# Binding a DUF1292 domain-containing protein

The target is a DUF1292 domain-containing protein from Bacillota.

Target sequence: MKKFIDFLERLEENKIYYSLDKIRNDYIMVDIAVPGERWEVEFATDGNIVVERFRSIGDVEGEEAIKDLFDNFSD

Starting minibinder sequence: SIQEGYILLIYNLGGRGIAWKAVPEKDADAEFDAAAGLPGVYVVLALVTLDHDDKYDGASSEILRMSSGSPELRRKSERFLSTLARILKQ

Folding the sequences together gives this model.
Amino acid sequence: MKKFIDFLERLEENKIYYSLDKIRNDYIMVDIAVPGERWEVEFATDGNIVVERFRSIGDVEGEEAIKDLFDNFSD
Amino acid sequence: SIQEGYILLIYNLGGRGIAWKAVPEKDADAEFDAAAGLPGVYVVLALVTLDHDDKYDGASSEILRMSSGSPELRRKSERFLSTLARILKQ
């Protein structure tokens, strides 16, 4: 019970913006964006907690990066 | 024992994700009105009830108010609240 609420209260206390989403059955996702990273923290009705973090490894790029997207992920 | 909580869900029309806020019962209507006055959102006020003595079926929710009459919003909110209530009870 308290893990979910305590987590959200800690995010708020630390001024970390988050939103909630429901992607799959029995889970609620907490979507967190901080500088350089995005975190997906999912809380399950059975108490399971799953964390995935996405870390930026690149610098700001120009329009030319759009071509790379389609060149690399169309194959 | 039975525990009750009033919850606002705030959906952004131009984006994704759901903001949420637990509110005291005495403030629930005012908080709903304030949120519903914001541009670009739909708001749902719900009551979540947890019966900690019921091991298998002690989490329930009821939508009290919606800022939109959309059946899709009601259904999405009911599914979200059902899952949320079960998480809160565990």

All structures and binding effects described here are predicted by computation, and none has been measured in a laboratory.

## Binder strand 2

Should I expect G17I to boost binding?

Result: No, expect a decline. Binder G17 only brushes target S19, L20 and D21, and with isoleucine there the model finds no reliable bound arrangement. The contacts do not reveal why. The starting design remains the parent sequence, the best so far and the basis of each new variant.

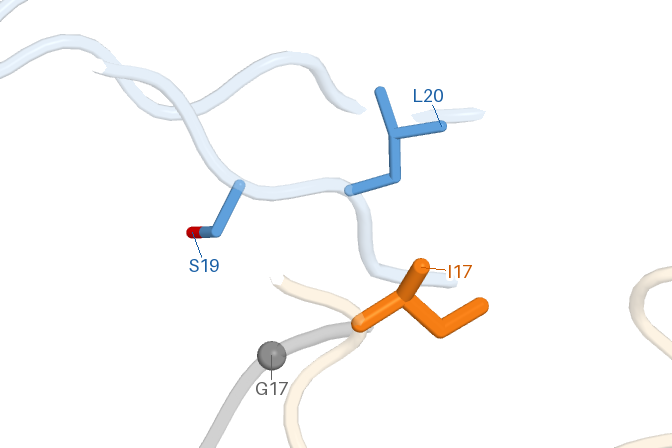
G17I, with the old residue in gray, the new side chain in orange and target S19 and L20 in blue. Here and below, any dashes link polar atoms that lie close in one sampled model; the text follows the consensus of the predictions, so the two can differ.

## Binder helix 2

Is L84M/R86H positive, negative or null for affinity?

Result: Negative, by prediction. Binder L84 rests against nonpolar target F4 and I28, while binder R86 forms a salt bridge with target D26 and touches T45. The variant cannot be placed with confidence. Methionine may fit less neatly, and the shorter, mostly neutral histidine may give up the bridge, but the effects cannot be separated.

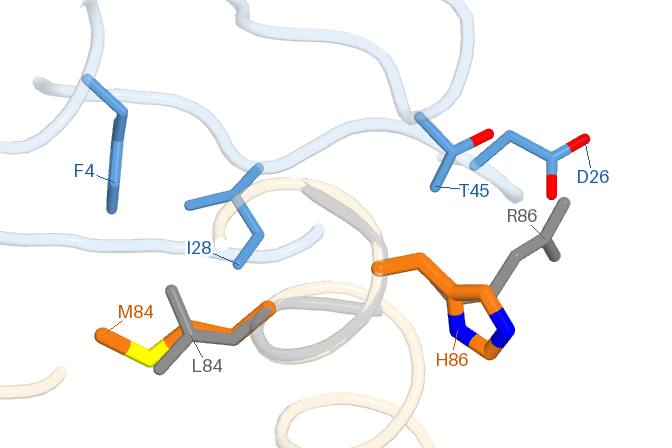
L84M/R86H with target F4, D26, I28 and T45.

What does T83M do to binding?

Result: It is predicted to impair binding severely. Binder T83 nestles among target K22, D26, Y27 and I28, and no dependable complex emerges with methionine. A site this enclosed probably lacks room for the longer side chain.

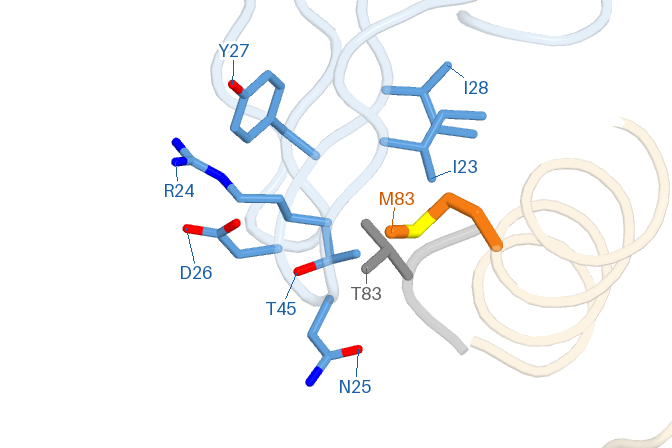
T83M with nearby target residues, including D26, Y27, I28 and T45.

What is the consequence of I87R for target engagement?

Result: Expect much weaker engagement. Binder I87 sits in a largely nonpolar pocket formed by target F4, I28, F43, A44 and T45. The arginine variant has no convincing placement, plausibly because burying a long, charged side chain there is costly.

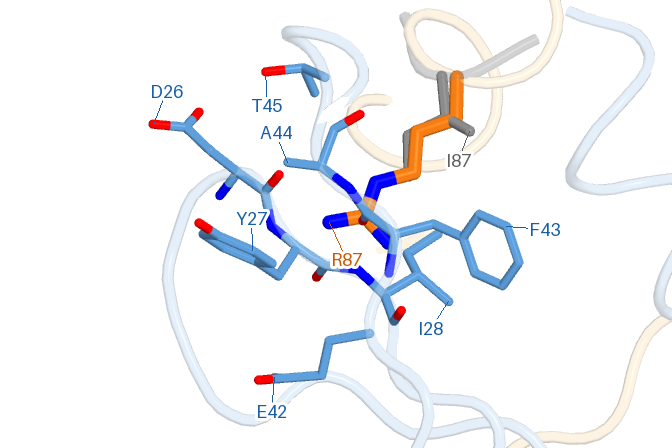
I87R laid onto the parent's pose, with target residues including I28, F43, A44 and T45.

How does the L84R variant stack up against the parent sequence?

Result: Far behind it in predicted binding. Binder L84 covers target F4 and I28, whereas the variant settles into no clear binding mode. Neither target side chain can compensate for a charge removed from water, which likely explains the loss.

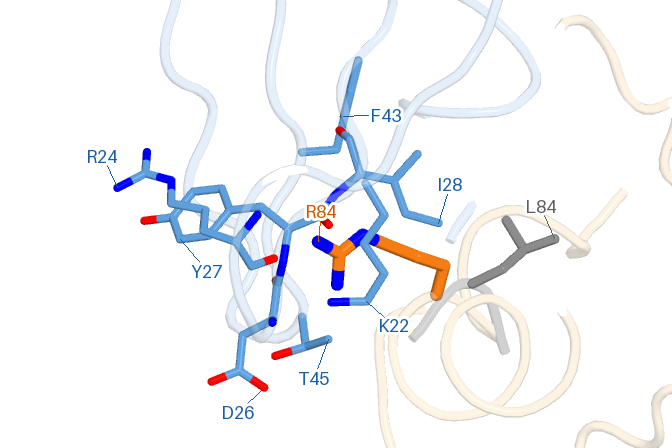
L84R laid onto the parent's pose, with target residues including D26, I28 and F43.

Does F80I do anything to binding at all?

Result: Yes, it sharply weakens predicted binding. The ring of binder F80 lies against target L20 and I28, and with isoleucine the docking becomes uncertain. This particular parent sequence may depend on the ring's reach, since the replacement is also hydrophobic.

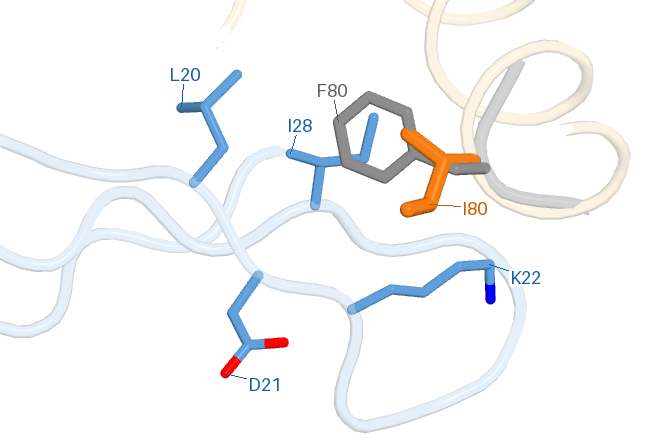
F80I laid onto the parent's pose, with target L20, D21, K22 and I28.

Should I expect G17Q/I87Y to boost binding?

Result: No, expect a steep decline. Binder G17 grazes the target strand at S19 to D21, and binder I87 fills the pocket around target F4, I28 and F43. The variant yields no trustworthy complex. Tyrosine may be too bulky for that pocket, although glutamine could share the blame.

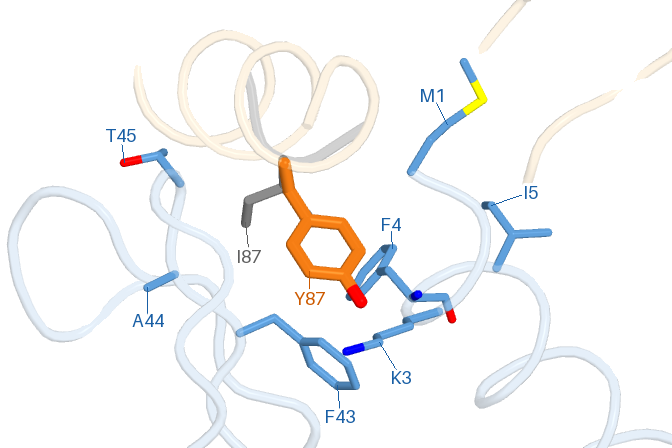
The I87Y mutation laid onto the parent's pose, with target residues including F4, F43, A44 and T45.

Is R79D positive, negative or null for affinity?

Result: Positive, by prediction. Binder R79 hardly meets target K22, which carries the same charge. Aspartate lies against that lysine and forms a salt bridge with it, so attraction probably replaces repulsion. Binder R86 also gains a hydrogen bond to target T45. This variant becomes the parent sequence.

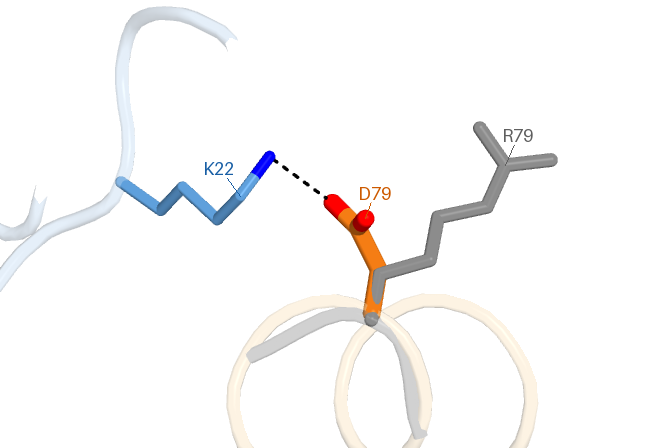
R79D with target K22.

## Binder strands 1 and 2

What does R16V/G17M do to binding?

Result: It greatly impairs modelled binding. Binder R16 has a salt bridge with target D21, while valine makes no lasting contact. Binder M17 now reaches target L20, but binder I18 loses its packing and backbone hydrogen bond with that residue. New hydrogen bonds from binder Q90 to the target backbone at A44 and G47 do not offset the changes. The lost salt bridge is a plausible cause, though neither mutation is tested alone.

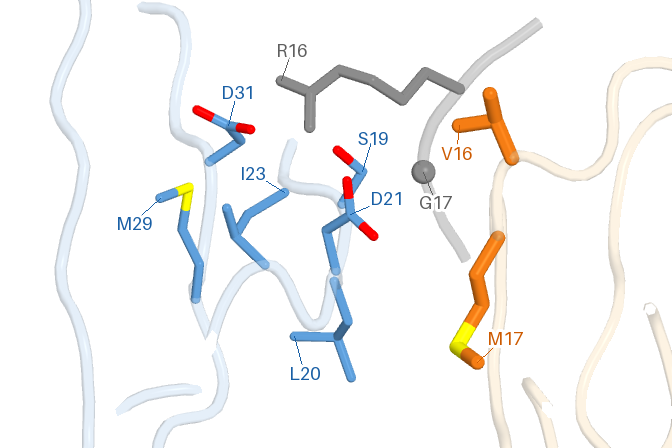
R16V/G17M with target residues including S19, L20, D21 and D31.

What is the consequence of Q3E/W20L for target engagement?

Result: Expect stronger engagement. Binder W20 contacts target I5, L8, Y18 and L20 and hydrogen-bonds to Y18, while leucine keeps only target L8 and L20. Binder Q3 has no steady partner, and E3 just grazes target M1. Elsewhere, binder A22, L88 and Q90 gain contact with target I5, F4 and G47 respectively, and binder R86 loses its hydrogen bond to target T45. The smaller leucine may let its neighbours settle closer, but neither mutation can be credited alone. Both join R79D in the parent sequence.

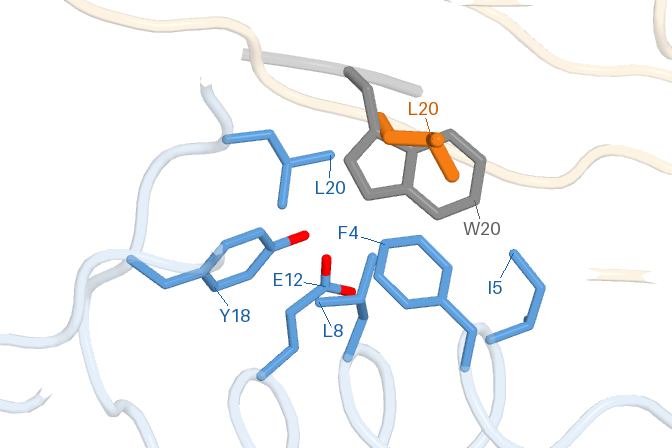
The binder's W20L mutation with target F4, I5, L8, E12, Y18 and L20.

## The surface around target I28

How does the L84E variant stack up against the parent sequence?

Result: Far behind it in computed binding. Binder L84 still lies on target F4 and I28, and glutamate leaves the complex without a reliable structure. Given the similar outcome of L84R, this nonpolar patch seems to reject charge of either sign.

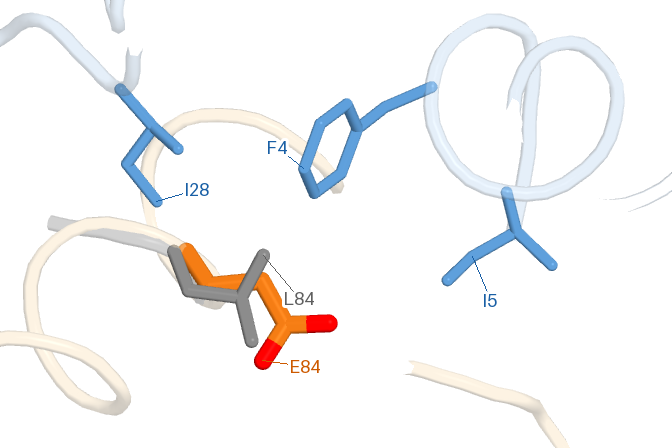
L84E with target F4, I5 and I28.

Does F80V do anything to binding at all?

Result: Not really, it is predicted to be about neutral. Binder F80 presses on target L20 and I28, whereas valine only skims target K22 and I28. Binder I18 gains a backbone hydrogen bond to target S19, and binder K76 a salt bridge with target D21, which may compensate. The contrast with F80I could reflect the changed parent sequence. F80 is retained.

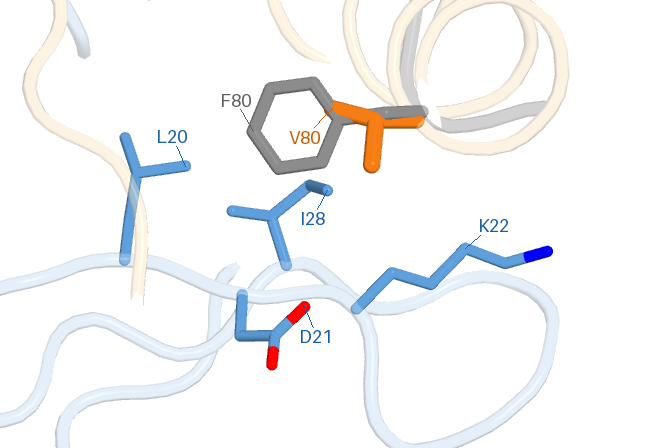
F80V with target L20, D21, K22 and I28.

## The target's Y18–D21 strand and N-terminus

Should I expect G17I to boost binding in the current parent sequence?

Result: Yes, a boost is predicted. Binder G17 makes only glancing contact with target S19 and L20. Isoleucine lies against target L20 and forms a backbone-to-backbone hydrogen bond with it, taking over both roles from binder I18. Binder R16 gains a hydrogen bond to target S19 and a salt bridge with target D31, and binder L20 reaches target F4.

The strand pairing appears to shift. Because the same mutation sets back the starting design, its benefit presumably depends on one or more of R79D, Q3E and W20L. G17I is carried forward.

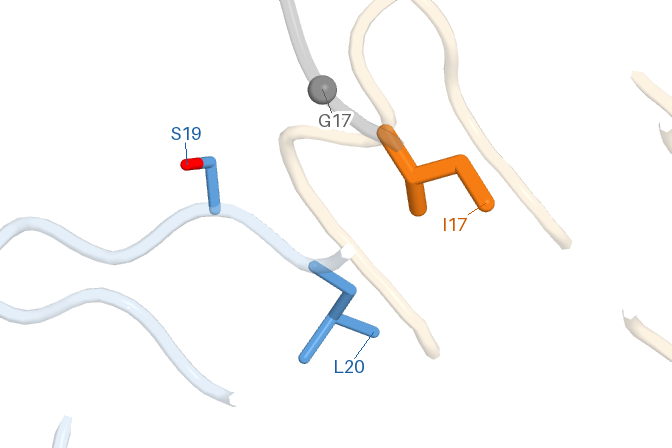
G17I with target S19 and L20.

Is G5Y positive, negative or null for affinity?

Result: Roughly null, by prediction. G5, on binder strand 1, scarcely reaches target M1. Tyrosine leans on target K2, but binder E3 and L88 lose their packing with target M1, so gain and loss may cancel. The mutation is not kept.

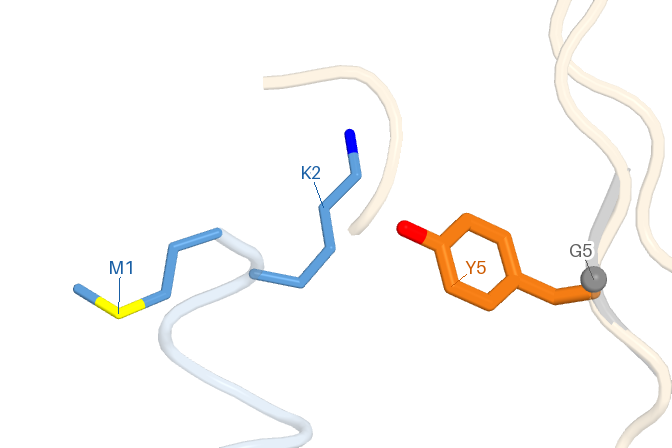
G5Y with target M1 and K2.

What does L88W/K89A do to binding?

Result: It is expected to impair binding. L88, near the end of binder helix 2, fits against target M1, F4 and I5. Tryptophan keeps only the packing and backbone hydrogen bond with M1, and alanine drops the faint contact between binder K89 and that residue. Binder E3 also loses target M1, binder I87 loses target F4, and binder R86 loses its salt bridge with target D26. The large ring may unseat the helix end, though K89A could contribute.

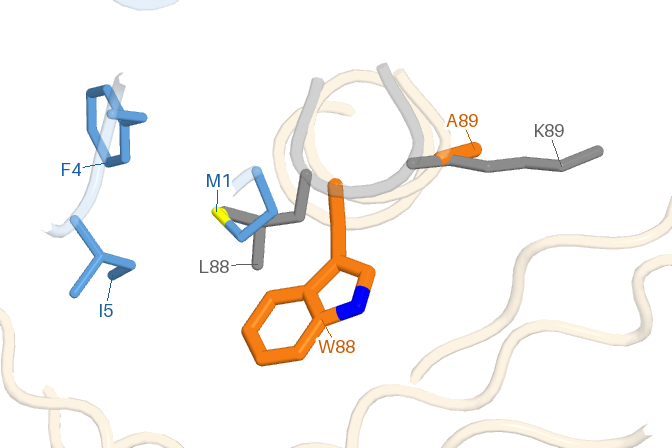
L88W/K89A with target M1, F4 and I5.

What is the consequence of I17L for target engagement?

Result: Expect essentially no change. Like isoleucine, binder L17 packs with target L20 and holds the backbone hydrogen bond to it, and binder R16 adds contact with target S19. Either branching pattern seems to suit the site. The parent sequence keeps I17.

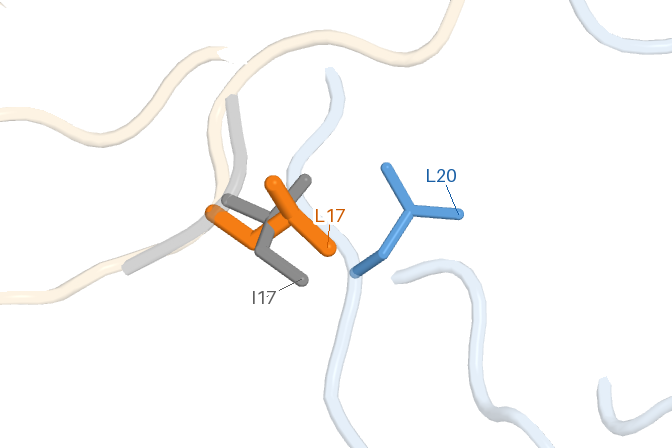
I17L with target L20.

## The target's helix and neighbouring strands

How does the I18F/L84F variant stack up against the parent sequence?

Result: Behind it in predicted binding. Binder position 18 only brushes target Y18 and S19 with either side chain. Binder F84 keeps leucine's contacts with target F4 and I28 and adds I5. However, binder L20 loses target F4 and its backbone hydrogen bond to target Y18, and binder T83 loses its hydrogen bond to target K22. Added bulk may push these neighbours away, but either mutation could be responsible.

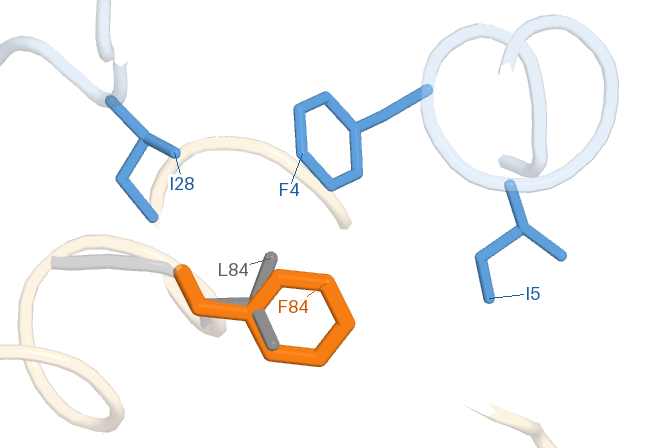
The L84F mutation with target F4, I5 and I28.

Does A19L do anything to binding at all?

Result: Not really, modelled binding stays about level. A19, on binder strand 2, lightly touches target Y18, while leucine extends to target E12. A nonpolar side chain probably gains little from meeting a charged glutamate. The parent sequence is unchanged.

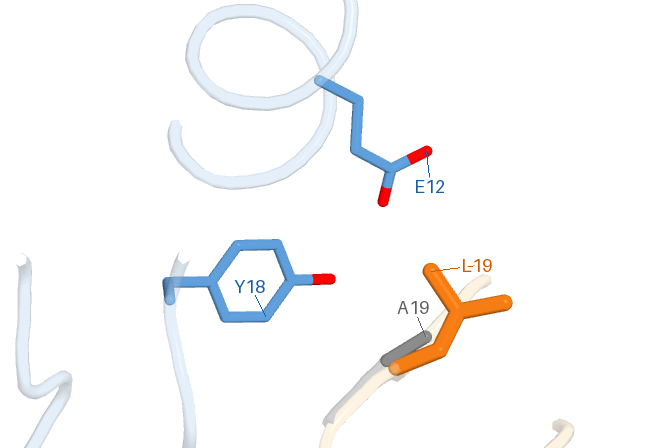
A19L with target E12 and Y18.

## The whole interface

The best design carries Q3E/G17I/W20L/R79D and is predicted to bind far better than the start, with a confidently modelled interface.

Final sequence: SIEEGYILLIYNLGGRIIALKAVPEKDADAEFDAAAGLPGVYVVLALVTLDHDDKYDGASSEILRMSSGSPELRRKSEDFLSTLARILKQ

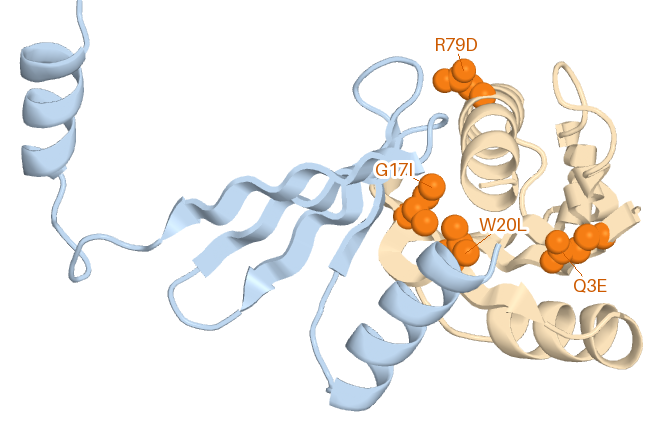
The final complex, with the target in pale blue, the binder in pale orange and the side chains that differ from the start as orange spheres.

The predictions favor a nonpolar core on binder helix 2, built from medium-sized aliphatic side chains. Binder L84 covers target F4 and I28, binder I87 fills the pocket beside target F43, and binder L88 meets target M1, F4 and I5. Position 83 does better with compact threonine than with methionine. Phenylalanine suits position 80, although valine is tolerated in a later parent sequence.

Around that core, the favored design pairs opposite charges: binder D79 with target K22, binder R86 with target D26, and binder R16 with target D31. Only the first is isolated by a single mutation. On binder strand 2, the predictions favor isoleucine or leucine at position 17, bonded to the backbone of target L20, once Q3E/W20L/R79D is present. Binder L20 then covers target F4, L8 and L20.

The predictions argue against charge at binder position 84, arginine at 87 and a long side chain at 83. Aromatic replacements at 84, 87 and 88 also warrant caution, though each appears only alongside another mutation. Enlarging positions 5 and 19 makes new contacts without a predicted gain in binding.